# Redesigning a minibinder for a ketosteroid isomerase homolog

The target is a ketosteroid isomerase homolog from Catalinimonas alkaloidigena.

Target sequence: MMELTKKQVVAAEEALIAAMRRNDAEALDPMLHDALIFHTPDGQRVTKAMDLDAHRSGGMVVHTFEVRERHVEIVGDTAVLSFHLNGSASVFGQPMDGQFRYLRVWKWLDRRLQVIGGSFIRIE

Starting binder sequence: MSLEEQIRATEEHIRALERRMEKYARRVRETGSEADRNTLFKLALKYLLARFELRRLREEAAQ

Modelled complex:
Amino acid sequence: MMELTKKQVVAAEEALIAAMRRNDAEALDPMLHDALIFHTPDGQRVTKAMDLDAHRSGGMVVHTFEVRERHVEIVGDTAVLSFHLNGSASVFGQPMDGQFRYLRVWKWLDRRLQVIGGSFIRIE
Amino acid sequence: MSLEEQIRATEEHIRALERRMEKYARRVRETGSEADRNTLFKLALKYLLARFELRRLREEAAQ
């Protein structure tokens, strides 16, 4: 019997953020479920293929991803995270900065934690 | 609309996004407006997704 812990979920989340900062699509791939859907602040639906493509594009540079106010709730094999992200990035040379409230859902599947969904909203 | 027409429409959309991003990047540099920063952020997201769509269409056309 596998019981998820907050420590395991935090470690997975930290690994995800680190891979995103590096644009490491190969590291991200096993962390993202194939059926992943998440929403952007302007209402766009983003799939795993779209997310990996953005990281492979060569145009995205992360300067800062600072996470704070992280809350973790475990429901069986699923973890729901809420956190604030202060982000600074460039997209093909144009600044893409802001403060966001993230919702991210992890699920224990196939002997690993995988992101199955989420959203983020702009707060500043 | 044909696959070729979809590709051309997406290419035109991308060029329009690039022009608007350049405009708002200049406005942000000149004013520092939070409203303009938000607009630039939304344009950058649309741009990333439009580039994905163009790549998808081109891959389909090559099959």
């Amino acid at each position: 019997m596998m019981e998820l812990t907050k420590k395991q979920v935090v470690a997975a989340e930290e690994a995800l953020i680190a891979a995103m900062r590096r644009n490491d699509a190969e590291a991200l791939d096993p962390m993202l479920h194939d059926a992943l859907i998440f929403h952007t602040p302007d209402g766009q639906r983003v799939t795993k293929a779209m997310d990996l493509d953005a990281h492979r594009s060569g145009g995205m540079v992360v300067h800062t991803f600072e996470v704070r106010e992280r809350h973790v709730e475990i429901v069986g094999d699923t973890a729901v995270l809420s956190f604030h992200l202060n982000g600074s990035a460039s997209v093909f040379g144009q600044p893409m900065d802001g403060q966001f409230r993230y919702l991210r859902v992890w699920k224990w599947l196939d002997r690993r934690l995988q992101v199955i969904g989420g959203s983020f909203i702009r707060i500043e | 609309m044909s696959l070729e027409e979809q590709i051309r429409a997406t290419e035109e959309h991308i060029r329009a996004l690039e022009r608007r991003m350049e405009k708002y990047a200049r406005r942000v540099r000149e004013t520092g407006s939070e409203a303009d920063r938000n607009t630039l952020f939304k344009l950058a997201l649309k741009y990333l997704l439009a580039r994905f769509e163009l790549r998808r269409l081109r891959e389909e056309a090559a099959q």

Every structure and outcome here comes from computer prediction, and none has been confirmed by experiment.

## Along the binder's second helix

Were the binder to carry L40I and R51Y, how would it fare against the incumbent, our best design so far (for now, the starting one)? Likely far worse. In the incumbent, binder L40 rests against target P95 and binder R51 against target F92, both loop residues. The variant cannot be placed on the target with any confidence, so we have no new contacts to inspect and cannot say which replacement is responsible.

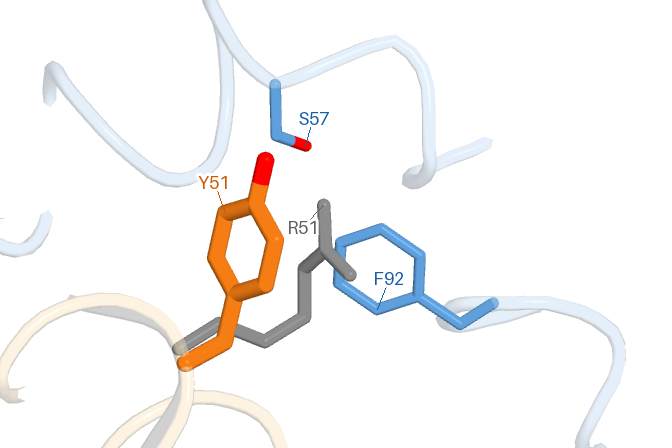
R51Y near target S57 and F92, with the old side chain in gray, the new one in orange and target residues in blue. Dashes in these pictures mark polar contacts in a single prediction; some don't hold up in repeat predictions, and the text doesn't count them.

What do N38I and K46M do to affinity for the target? They are predicted to reduce it. Binder N38 hydrogen bonds to target R122, whereas isoleucine can only lean against it. Binder K46 forms a salt bridge with target D42, which the uncharged methionine merely grazes. Both replacements remove a polar interaction with a charged partner, and either could account for the decline.

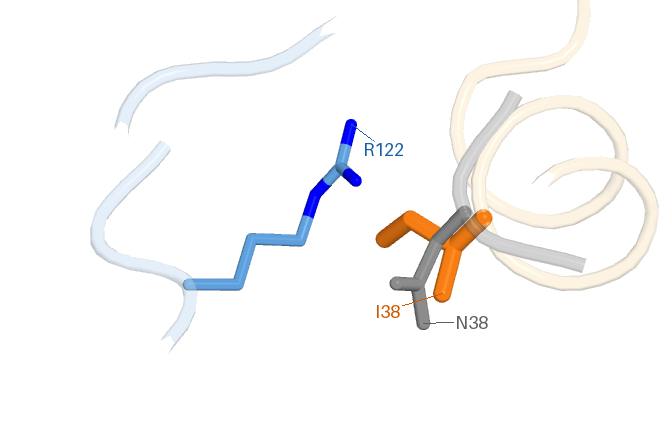
N38I beside target R122.

How would L49R and R55N affect complex formation? The prediction is that they disfavor it. Binder L49 lies against target Q44, V46 and M50; arginine keeps Q44 and M50 but loses V46, perhaps because a charged group suits this greasy patch poorly. At binder position 55, a salt bridge to target D53 becomes a hydrogen bond. Binder L40 and L45 also lose touch with target P95 and M96, respectively, so the losses are spread widely and the two replacements cannot be judged separately.

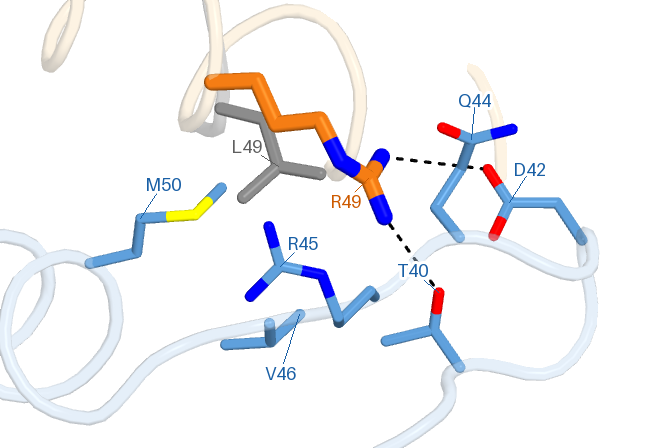
L49R with target residues including Q44, V46 and M50.

How would a binder with K42Y compare with the incumbent? It would probably do worse. Binder K42 sits against target D42, and tyrosine retains that contact while adding neighboring P41. However, binder L45 comes away from target T40. The ring may disturb how the helix sits, and it also removes a positive charge beside an aspartate. An extra contact need not mean a better interface.

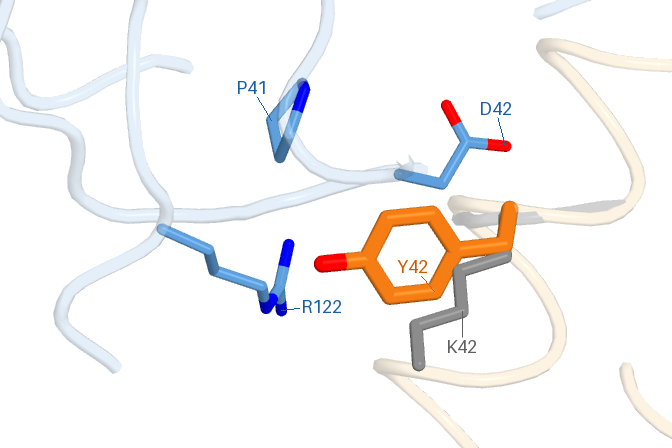
K42Y near target P41, D42 and R122.

What does L48E do to affinity? It is expected to reduce it sharply. Binder L48 nestles against target M60 and V91, both hydrophobic, and with glutamate there the prediction finds no reliable binding arrangement. The likely reason is that a carboxylate is costly to pull out of water, and neither methionine nor valine offers a compensating charge.

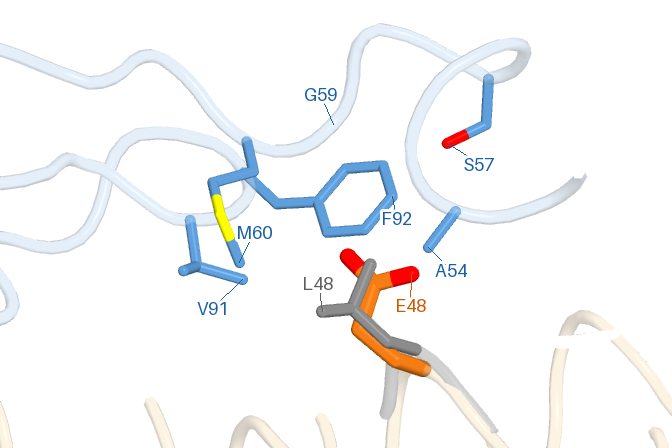
L48E among target residues including A54, M60, V91 and F92.

## The target surface around T40 and P41

What happens to complex formation with L45I and F52V? It is predicted to be favored, and this variant becomes the incumbent. Binder L45 touches target T40 and M96; isoleucine, which branches closer to the backbone, keeps both and adds P41 and D42. At binder position 52, phenylalanine lies across target A49, M50 and D53, while the smaller valine sits against D53 and A54.

The neighbors adjust too. Binder K46 now nestles against target D42, although the salt bridge from binder R55 to target D53 disappears, as do the contacts of binder L40 with target P95 and binder A44 with target V91. The helix may be settling into a better fit, but neither replacement can take the credit alone. Both are carried forward.

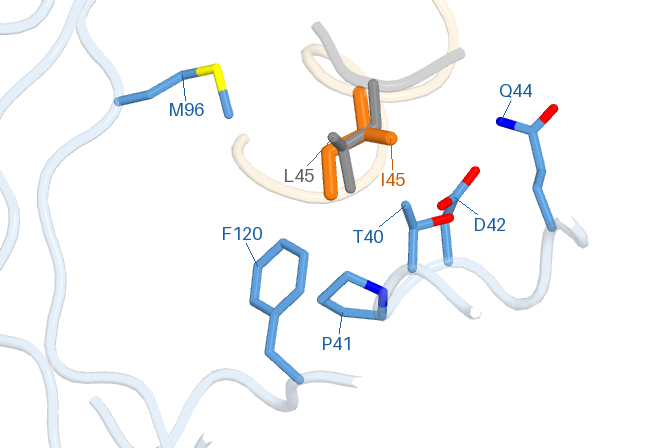
L45I with target residues including T40, P41, D42 and M96.

Were the binder now to carry I45W and K46R, how would it fare? Likely far worse than the incumbent. Tryptophan at binder position 45 keeps target T40 and P41 and reaches F120, but gives up D42 and M96. Arginine at 46 preserves the salt bridge to target D42 without lysine's snug contact. Binder L48 picks up target F92, suggesting a shift. The indole may be too bulky for this space, though its effect is mixed with that of the arginine.

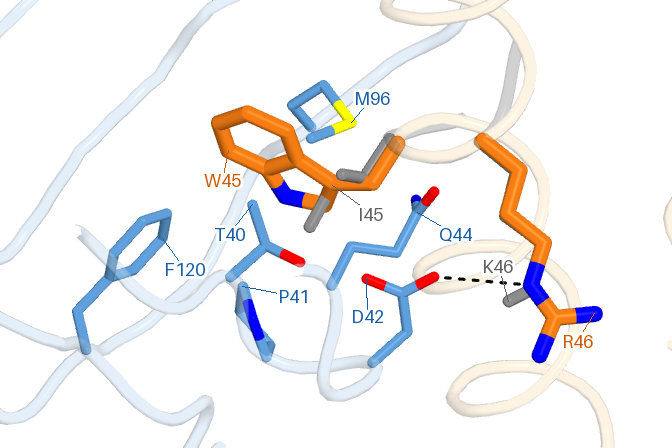
I45W and K46R near target T40, P41, D42, M96 and F120.

## The target's R122 edge and nearby loop

What do E34A and L48V do to affinity? They lower it, according to the prediction. In the incumbent, binder E34 forms a salt bridge with target R122 and touches E124, while alanine makes no lasting contact. Valine at binder position 48 keeps target A54 and M60 but trades V91 for F92. Binder L40 and A44 gain target M96 and V91, respectively, and binder K46 fits less closely against target D42. The shorter side chain at 48 may fill its hydrophobic site less well, but this pair cannot establish that.

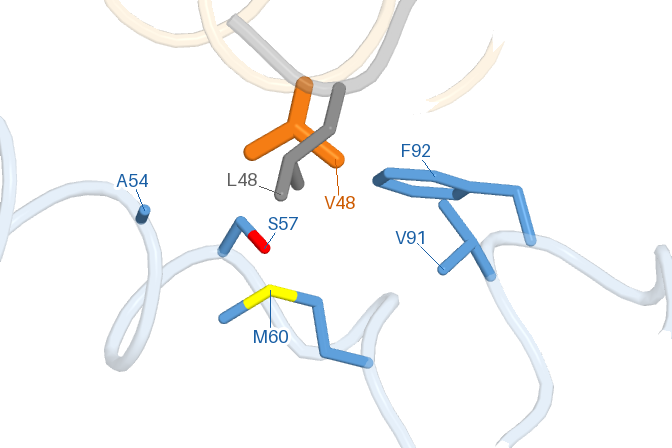
L48V among target A54, S57, M60, V91 and F92.

How does complex formation respond to R37Y and L40I? It is predicted to be disfavored. Binder R37 only brushes target R122, whereas tyrosine lies against R122 and D97 and hydrogen bonds to the D97 backbone. At binder position 40, leucine's faint contact with target Q94 vanishes with isoleucine. On paper the gains look larger than the loss, so the contacts do not explain the result.

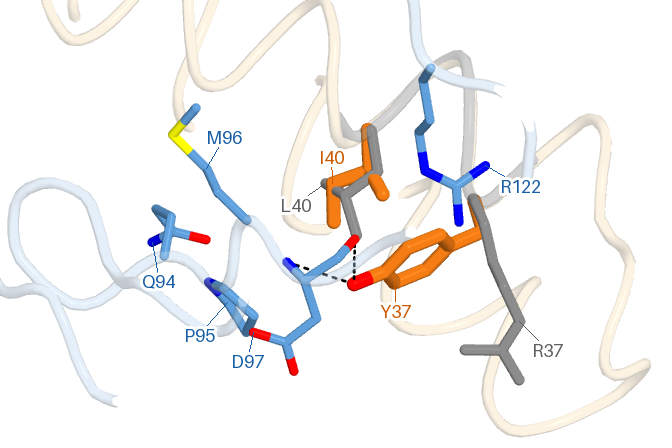
R37Y and L40I near target Q94, P95, M96, D97 and R122.

How would a binder with N38L fare relative to the incumbent? Probably far worse. By now binder N38 only skims target R122, and leucine does the same. The differences appear elsewhere: binder F41 loses target F120, and binder K46 loses its close fit against target D42. Isoleucine here was also part of a poorer variant, so a small polar residue may help seat the helix, although the direct contact hardly explains so large a drop.

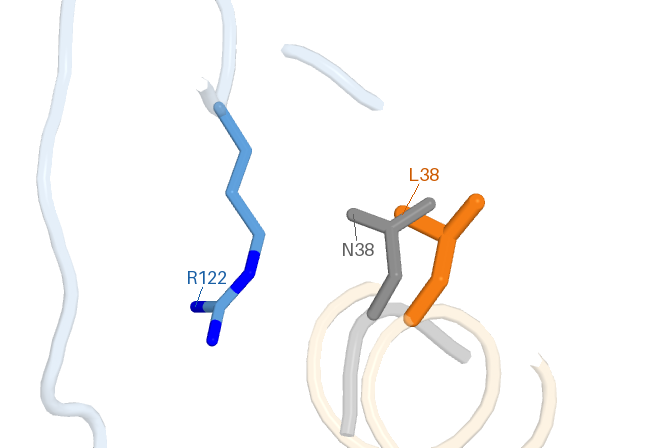
N38L beside target R122.

What does E34H do to affinity? It is predicted to leave it about the same, and the incumbent stays. Binder E34's salt bridge to target R122 and its contact with E124 give way to a histidine that lightly brushes both. That salt bridge therefore seems to contribute little overall, perhaps because the glutamate also sits beside the like-charged E124.

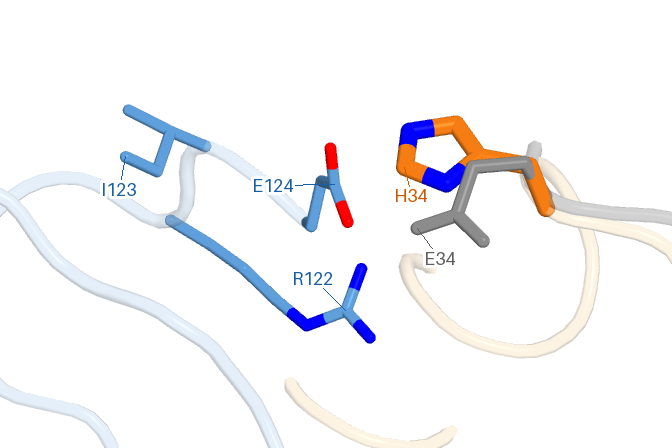
E34H near target R122, I123 and E124.

## Across the target from M96 to D53

What is the outlook for complex formation with I45M? It is predicted to be disfavored. Methionine at binder position 45 keeps target T40 and M96 but loses P41 and D42, leaving the same partners the original leucine had. Since this replacement comes alone, it supports the idea that isoleucine's compact, branched shape matters here, beyond simply being hydrophobic.

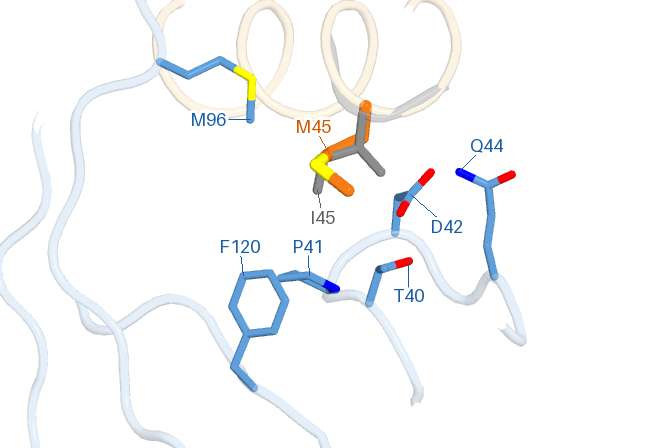
I45M with target residues including T40, P41, D42 and M96.

Were the binder to carry A35S and V52R, how would it do? Likely far worse than the incumbent. Binder A35 has no consistent partner on the target, while binder V52 sits against target D53 and A54. Arginine might seem a natural match for D53, but the variant yields no trustworthy model of the complex. Its length and charge could be hard to accommodate, or serine, a weaker helix former than alanine, could contribute.

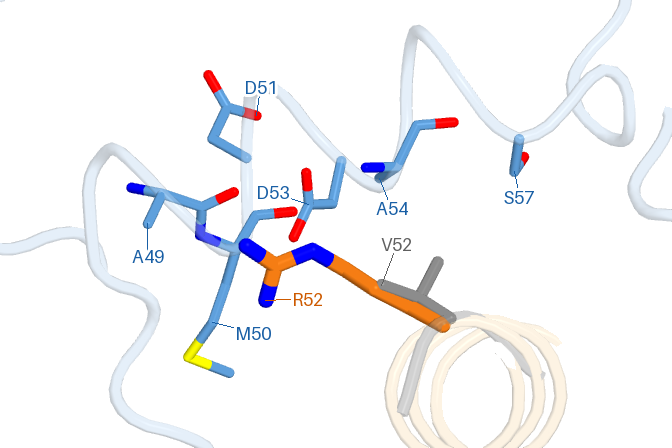
V52R near target M50, D53 and A54, with the variant laid onto the incumbent's pose.

What does F41Q do to affinity? The prediction is a steep reduction. Binder F41 gathers target P41, M96, F100, F120 and R122 around its ring. Glutamine keeps M96 and hydrogen bonds to R122 and the D97 backbone, but abandons the proline and both phenylalanines. Binder A44 slips from target M96 to V91, and binder I45 loses target P41 and D42. The new hydrogen bonds apparently cannot replace a ring that fills a largely hydrophobic pocket.

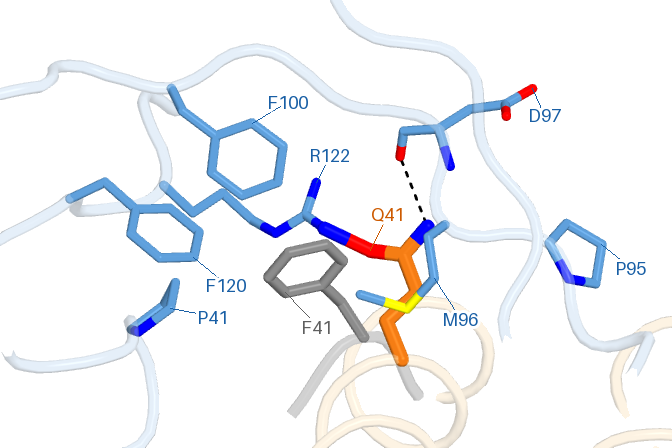
F41Q among target residues including P41, M96, D97, F100, F120 and R122.

How would E18R and K46R influence complex formation? They are expected to disfavor it. Binder position 18, on the first helix, has no stable target contact with either side chain. Arginine at 46 again retains the salt bridge to target D42 but loses the close fit, and binder I45 also parts from D42. Lysine may suit this spot better, though an indirect effect of reversing the charge at 18 remains possible.

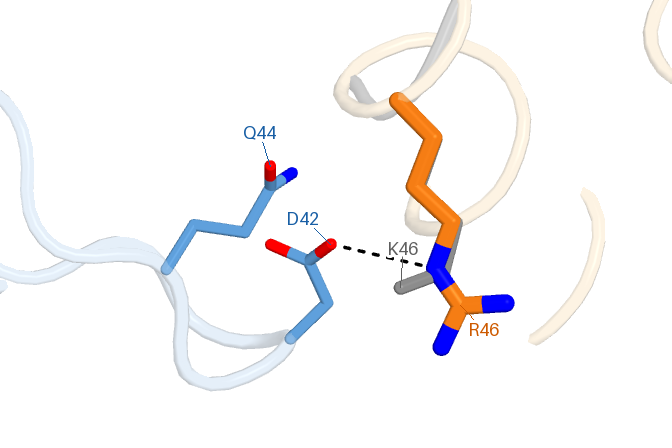
K46R beside target D42 and Q44.

## The target's D42 to M50 stretch

How would a binder carrying L49Y compare with the incumbent? Likely better, and it takes over as the incumbent. In the design with I45 and V52, binder L49 reaches only target Q44. Tyrosine keeps Q44 and extends over V46, M50 and A54. Its broad, uncharged ring plausibly covers nonpolar surface that leucine leaves exposed. This replacement comes alone, so the predicted gain belongs to it, and it is carried forward.

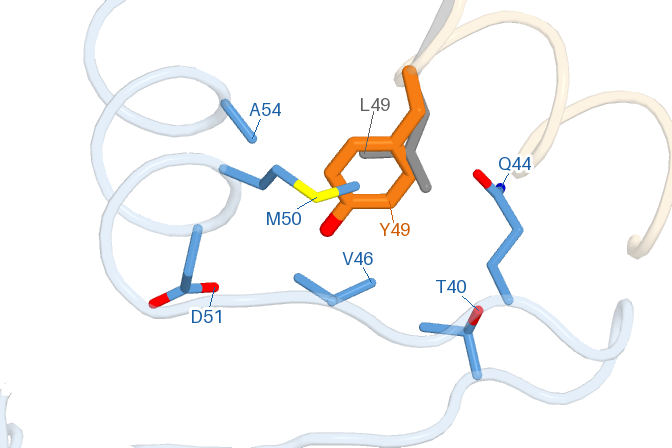
L49Y with target residues including Q44, V46, M50 and A54.

What do K42W and R55N do to affinity? They are predicted to reduce it greatly. Tryptophan at binder position 42 touches target P41 and D42, just as lysine now does, but lacks the charge. Binder R55 only grazes target D53, R56 and S57, and asparagine loses even that. Target Q94 also switches partners from binder L40 to Y47. These modest changes do not explain the size of the drop, though the result echoes the earlier aromatic replacement at 42.

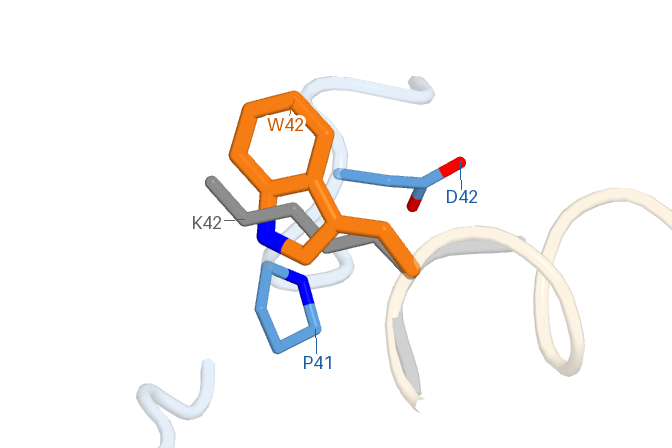
K42W beside target P41 and D42.

What becomes of complex formation with K42G? It is predicted to be strongly disfavored. Glycine at binder position 42 loses target P41 and scarcely reaches D42. Binder E34 and F41 also lose their interactions with target R122, and binder K46 loosens against target D42. Glycine tends to destabilize helices, which could explain these wider effects. With both larger and smaller replacements faring poorly, lysine's flexible chain and positive charge appear well suited here.

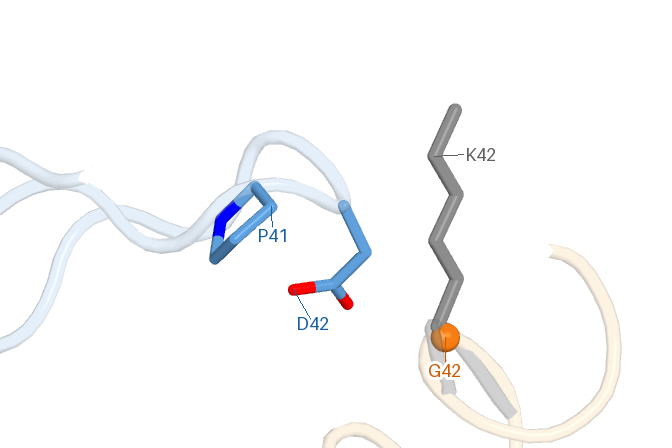
K42G beside target P41 and D42.

## The whole interface

The best design overall carries L45I, L49Y and F52V. It is predicted to do far better than the starting binder, and its interface is modelled with confidence.

Final binder sequence: MSLEEQIRATEEHIRALERRMEKYARRVRETGSEADRNTLFKLAIKYLYARVELRRLREEAAQ

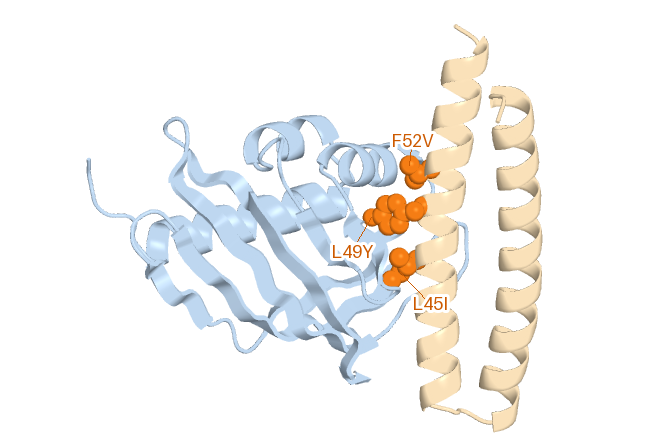
The final complex, with the target in pale blue, the binder in pale orange and side chains that differ from the start as orange spheres.

The predictions favor a binder whose second helix presents well-fitted hydrophobic side chains. Binder position 41 calls for a ring like phenylalanine against target P41, M96, F100 and F120, and position 48 for a nonpolar residue like leucine against target A54, M60 and V91. Branched isoleucine suits 45, while tyrosine at 49 covers the patch around target V46 and M50. Valine fits at 52, although its benefit is only seen together with I45.

Around that core, the predictions favor lysines at binder positions 42 and 46 beside target D42, with firmer evidence for 42, and asparagine over leucine at 38. Position 34 tolerates histidine despite losing a salt bridge. They argue against glutamine at 41, a negative charge at 48, methionine at 45, and aromatic rings or glycine at 42. Tryptophan at 45 and arginine at 52 also look risky, though each appears only alongside another replacement.